The target was the curli production assembly/transport component CsgE from Persicobacter.

Target sequence: MMFLWSVLFPPQETLTGFLVDQTITPPGREFFSQFEKQWVWPKYSEGLTVEVKEKRAMGNSSEIVITVNNEQAGVFMISPRPEVIEAYSTYAVGRVHGFIRNNQDLLKAFDLLGNGIY

Starting binder sequence: QNSDDYELEEKIWDLFDKAMAKIQSMSPDDDDDDDDERRRKLYKILIKLIRAFQENGPDGAEEIIEILEKFLKII

Predicted starting complex, target first:
């Protein structure tokens, strides 16, 4: 059955990163859904935590703040319009991938502290 | 790290930031829903360019930069 397949090929939870949804509003949840559908874990991302956070802003807008291991990877202002959410979620995936790629030394140091010290 | 690839990537993200911001700042001073439809079309173009960059990586970066620079002049 499908559960036996999962037991035979379980990735350890630390082999990939963790993607955390901390959005609040329906537009924020749609942003996260679109972001998650497009997200692919890049190389050297083992053990990273990517959090998608939402802070309310003026006039039905929301500020999406995405962190990687508590380091700010990007800030995105969204509105309830579907085309805005699709554009910004697509853009955010690319920006966070770029953040991870360009900050590997910092993020790798945290990974080594959690992984290699013990 | 290779400064040419890094600078090309940063330039692309800067151009996308500018394009996204410029579309979002388009005035609603025009009459009505036609402005919303124009913005929707422009966002769809940007989504296609973002996806093209993600799929092709640095091989297509200079072409995407040229398109984005022309796009920013038109809007």
């Amino acid at each position: 059955m499908m559960f036996l397949w999962s037991v035979l090929f379980p990735p350890q939870e630390t082999l990939t990163g963790f993607l955390v949804d901390q959005t609040i509003t329906p537009p924020g949840r749609e942003f996260f859904s679109q972001f998650e559908k497009q997200w692919v874990w890049p190389k050297y991302s083992e053990g990273l935590t990517v959090e998608v956070k939402e802070k309310r802003a003026m006039g039905n807008s929301s500020e999406i703040v995405i962190t990687v291991n508590n380091e700010q990877a990007g800030v995105f202002m969204i509105s309830p319009r579907p085309e805005v959410i699709e554009a910004y979620s697509t853009y955010a995936v690319g920006r966070v991938h770029g953040f991870i790629r360009n900050n590997q030394d910092l993020l790798k140091a945290f990974d080594l502290l959690g992984n290699g010290i013990y | 790290q290779n400064s040419d690839d890094y600078e090309l990537e940063e330039k692309i993200w800067d151009l996308f930031d500018k394009a996204m911001a410029k579309i979002q700042s388009m005035s609603p001073d025009d009459d009505d829903d036609d402005d919303d439809e124009r913005r929707r079309k422009l966002y769809k173009i940007l989504i296609k360019l973002i996806r093209a960059f993600q799929e092709n990586g640095p091989d297509g970066a200079e072409e995407i930069i040229e398109i984005l620079e022309k796009f920013l002049k038109i809007i």

Every structure and outcome described here was a computational prediction, not a laboratory measurement.

## Candidate 1: position 51

The first mutation was R to K at position 51, in the binder's second helix, where R51 grazed target Q38 and T90. Introduced into the binder, it had no appreciable effect on predicted binding. K51 packed against target T90 and preserved the positive charge, consistent with a conservative exchange. The starting sequence remained the working design.

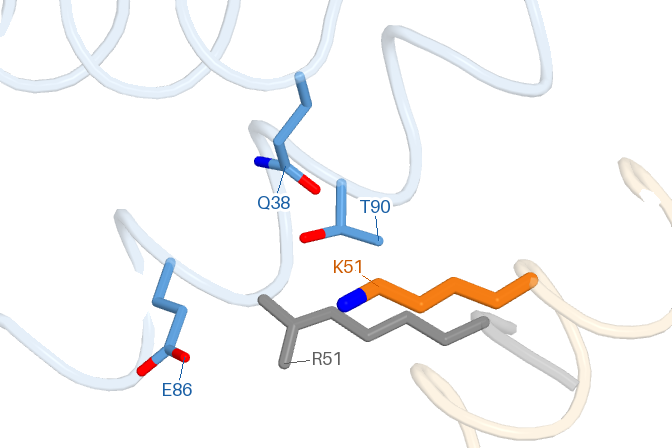
R to K at position 51 near target Q38, E86 and T90, with the old side chain gray, the new one orange and target residues blue. These views use one predicted model apiece and draw its polar contacts as dashes; the discussion ignores those that don't recur across predictions.

## Candidate 2: position 20

In the first helix, M20 lay against target A87, Y88 and Y91. In the computational screen, M to L at position 20 was predicted to strengthen binding. L20 still touched both tyrosines, and its less flexible hydrophobic side chain may have suited their rings better. This became the working design.

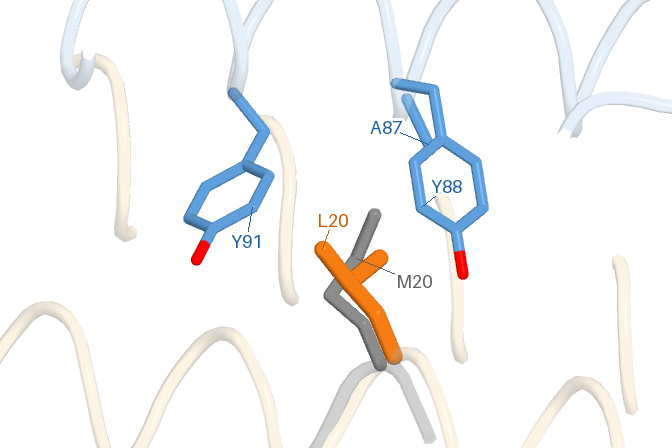
M to L at position 20, with target A87, Y88 and Y91.

## Candidate 3: positions 20 and 27

This candidate combined L to S at position 20, which packed on target Y88 and Y91, with S to F at position 27, which had no stable contact. By prediction, the pair probably impaired binding severely. No reliable complex emerged, and both were discarded. Losing the hydrophobic leucine was a plausible cause, although F27 may have contributed.

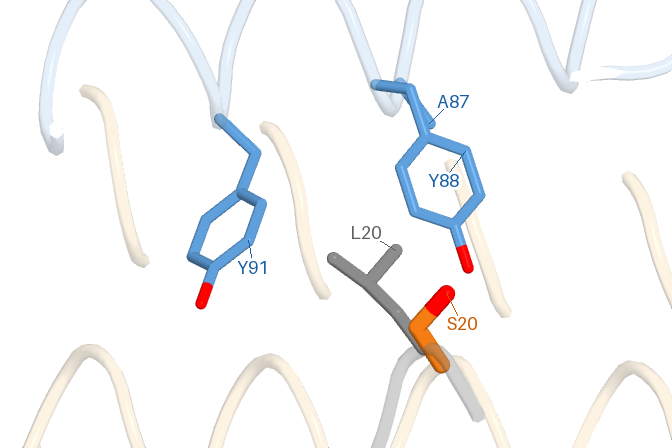
L to S at position 20, overlaid on the earlier pose, with target A87, Y88 and Y91.

## Candidate 4: position 20

Next came L to E at position 20, at the same contact with target Y88 and Y91. On its own, this mutation greatly impaired predicted binding and was rejected. The binder could not be placed with confidence, suggesting that this aromatic patch accommodated a carboxylate poorly.

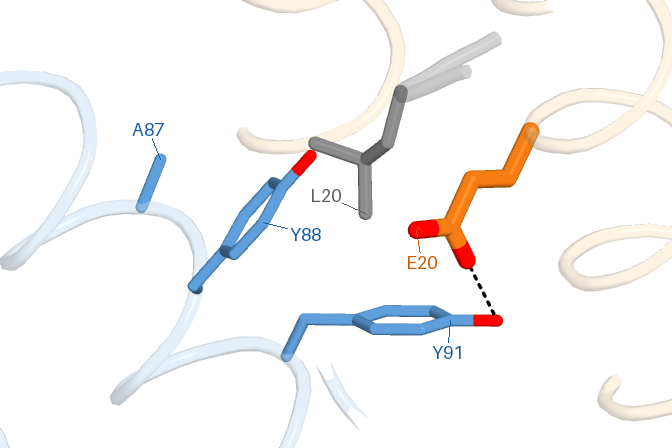
L to E at position 20, with target A87, Y88 and Y91.

## Candidate 5: position 47

I47, in the second helix, rested on target E86, A87 and T90. I to L at position 47 was predicted to weaken binding and was not kept. L47 touched the same residues, and binder Q54 even gained a hydrogen bond to the target T90 backbone. The contacts therefore did not explain the loss.

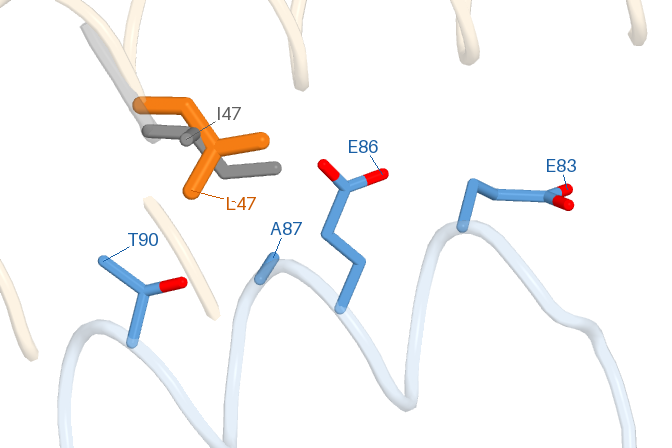
I to L at position 47, with target E83, E86, A87 and T90.

## Candidate 6: position 13

W13, in the first helix, packed against target Y91, G94 and R95 and made a backbone hydrogen bond with Y91. W to Y at position 13 probably made little difference to modelled binding. Y13 kept the Y91 and R95 contacts and hydrogen-bonded to the G94 backbone, so either aromatic ring seemed adequate. The working design retained W13.

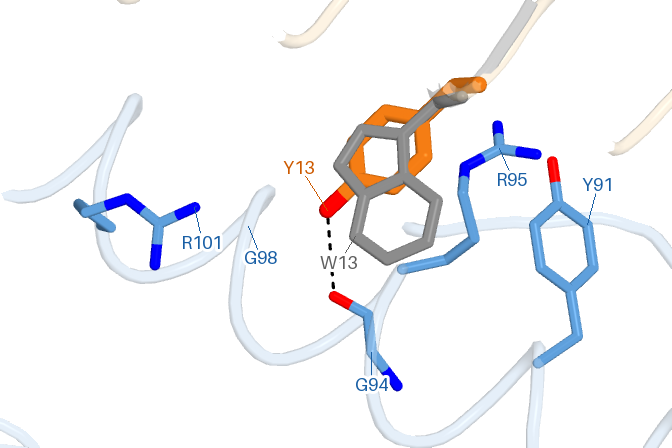
W to Y at position 13, with target Y91, G94 and R95.

## Candidate 7: positions 24 and 51

Q to Y at position 24 accompanied R to K at position 51. Q24 had packed on and hydrogen-bonded to target Y88, while R51 now touched target T90 and formed a salt bridge with E86. Together, the mutations improved predicted binding, and both entered the working design. Y24 hydrogen-bonded to target S61 and packed on V84, whereas K51 kept only T90. Since K51 alone had been neutral, the tyrosine's longer reach was the likelier explanation.

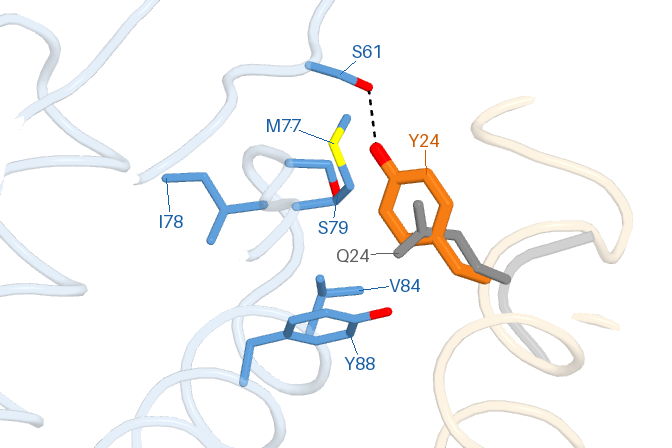
Q to Y at position 24, with target S61, V84, Y88 and neighbouring residues.

## Candidate 8: position 47

I to T at position 47 altered the side chain lying on target E86, A87 and T90. The screen predicted much weaker binding, and I47 stayed. No dependable binding arrangement was found. The smaller, more polar threonine may have supplied too little packing in this version of the binder.

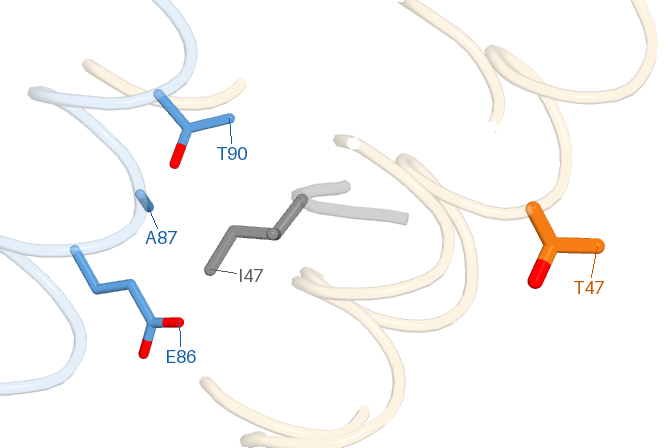
I to T at position 47, overlaid on the earlier pose, with target E86, A87 and T90.

## Candidate 9: position 21

A21, in the first helix, only brushed target Y88. A to R at position 21 probably improved binding, according to the prediction, and joined the working design. R21 remained just as marginal to the interface, leaving the gain unexplained by contacts.

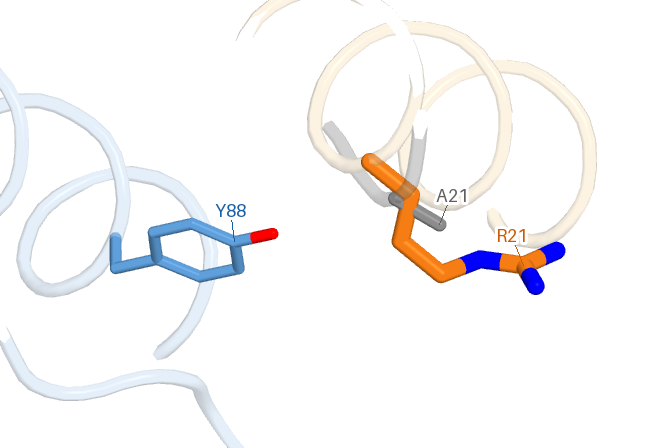
A to R at position 21, beside target Y88.

## Candidate 10: positions 10 and 24

E to R at position 10 was paired with Y to R at position 24. E10 had formed a salt bridge with target R95, and Y24 had packed on target M77 and V84. In this binder, the pair impaired predicted binding and was dropped. R10 had no lasting contact, R24 packed on M77 and hydrogen-bonded to its backbone, and binder E9 lost a hydrogen bond to target N102. Either the charge reversal near R95 or the missing ring could have been responsible.

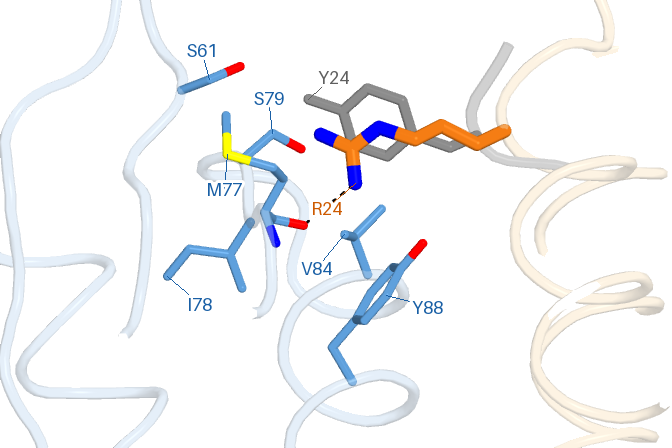
Y to R at position 24, with target M77, V84 and neighbouring residues.

## Candidate 11: positions 53 and 54

In the second helix, F to L at position 53 was combined with Q to R at position 54. F53 had no consistent target contact, while Q54 touched target G94. The combination was predicted to weaken binding sharply, and neither mutation was retained. No credible complex formed. F53 might have supported the binder's own fold, but the two effects could not be separated.

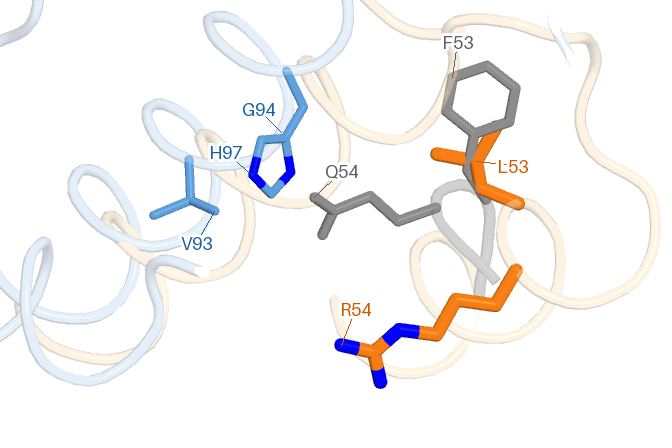
F to L at position 53 and Q to R at position 54, overlaid on the earlier pose, with target V93, G94 and H97.

## Candidate 12: position 40

R40, in the second helix, packed against target E83 and formed a salt bridge with it. R to P at position 40 probably left computed binding about the same. P40 still touched E83, suggesting that the salt bridge was dispensable and that this site tolerated a residue that often disrupts helices. R40 stayed.

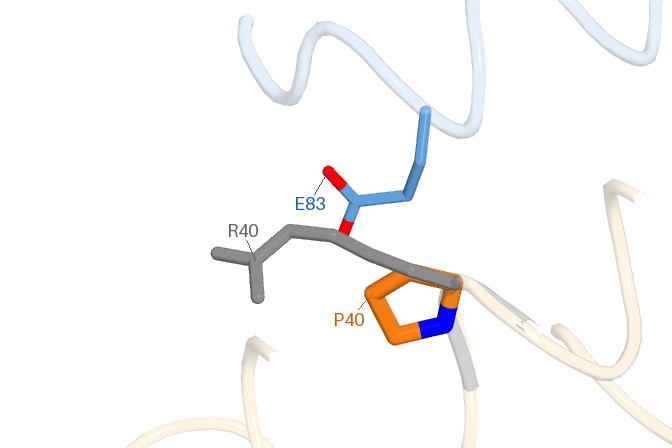
R to P at position 40, beside target E83.

## Candidate 13: positions 43 and 47

This candidate carried Y to A at position 43 and I to T at position 47. Y43 had covered target E83, V84 and A87, and I47 target E86, A87 and T90. Introduced together, they had little effect on predicted binding and were not adopted. A43 retained E83 and V84, while T47 packed on E86 and T90 and hydrogen-bonded to the A87 backbone. Binder L20 and Y24 also picked up contacts. Removing the bulky Y43 may have let the binder settle differently and accommodate the threonine that candidate 8 had not tolerated.

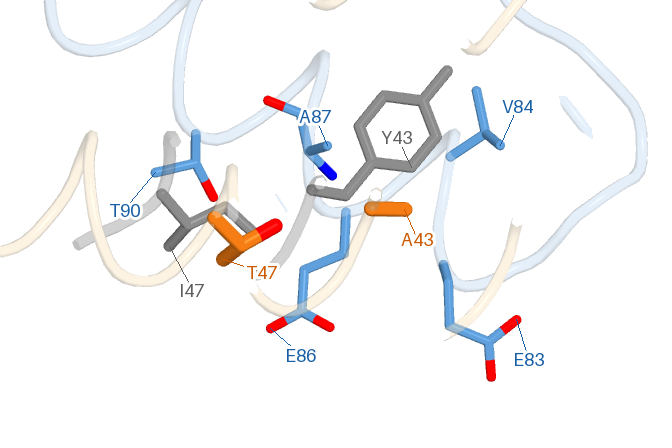
Y to A at position 43 and I to T at position 47, with target E83, V84, E86, A87 and T90.

## Candidate 14: positions 18, 50 and 54

The mutations were K to E at position 18, I to T at position 50 and Q to R at position 54. K18 had no regular target contact, I50 touched target T90 and Y91, and Q54 touched target G94. The screen predicted stronger binding, and all three entered the working design. E18 stayed clear of the target and T50 kept only T90. R54 hydrogen-bonded to target Q38 and the T90 backbone and packed on V93 and G94. Its reach offered a plausible, though not isolated, explanation, and its acceptance here cast suspicion on L53 in candidate 11.

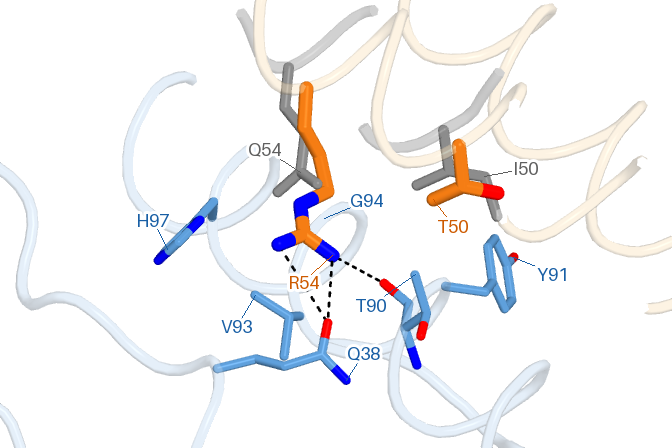
I to T at position 50 and Q to R at position 54, with target Q38, T90, Y91, V93 and G94.

## Candidate 15: positions 16 and 43

F to I at position 16 came with Y to A at position 43. F16 had rested on target Y91, and Y43 on target E83, V84 and A87. The pair probably improved modelled binding and was carried forward. I16 kept Y91 and A43 touched only E83. Binder Y24 moved from target V84 to Y88, and binder R39 gained packing on target R81. Smaller side chains may have permitted a better fit, though neither was tested alone.

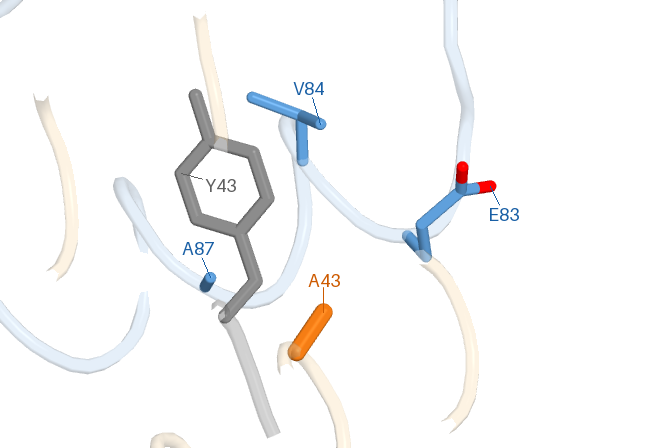
Y to A at position 43, with target E83, V84 and A87.

## Candidate 16: positions 4, 30 and 47

D to E at position 4 and D to A at loop position 30, both sites without stable target contacts, accompanied I to T at position 47, which touched target E86 and A87. Introducing them left predicted binding essentially unchanged, so the working design stood. E4 remained uninvolved, A30 grazed target R81, and T47 packed on target E86 and T90. Threonine again appeared tolerable alongside A43.

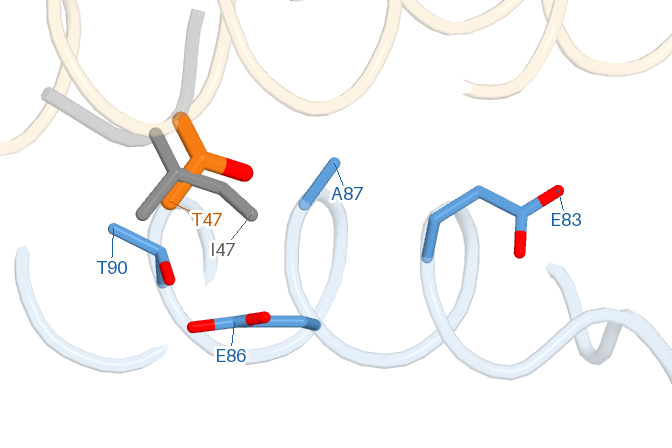
I to T at position 47, with target E83, E86, A87 and T90.

## The resulting design

Candidate 15 was the best overall, with a confidently modelled interface and predicted binding far better than at the start.

Final binder sequence: QNSDDYELEEKIWDLIDEALRKIYSMSPDDDDDDDDERRRKLAKILIKLTKAFRENGPDGAEEIIEILEKFLKII

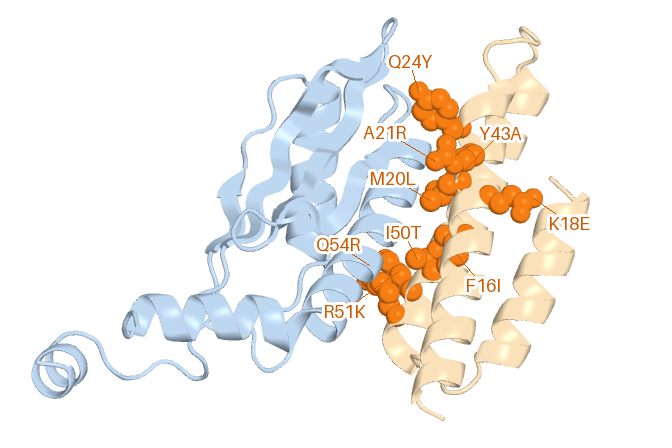
The final complex, with the target pale blue, the binder pale orange and side chains differing from the start shown as orange spheres.

The predictions favoured a binder that covered the target's helical face from E83 to R95 with largely nonpolar side chains. Around target Y88 and Y91, this meant an aromatic residue at binder position 13, a hydrophobic one at 16 and leucine at 20, with tyrosine at 24 extending towards target M77 and S79. On the second helix, the best design placed isoleucine at 47 against target E86 and A87, small residues at 43 and 50, and arginine at 54 reaching target Q38, although the last three arrived only in combinations. At the edges, acidic binder residues E9, E10 and D36 paired with target R101, R95 and R81, respectively.

The predictions argued against glutamate, and probably serine, at binder position 20, against leucine at 47, and against threonine there while Y43 remained. They also advised caution in placing arginine at both 10 and 24 or shrinking F53. The salt bridge from binder R40 appeared dispensable, and extra hydrogen bonds did not by themselves bring better predicted binding.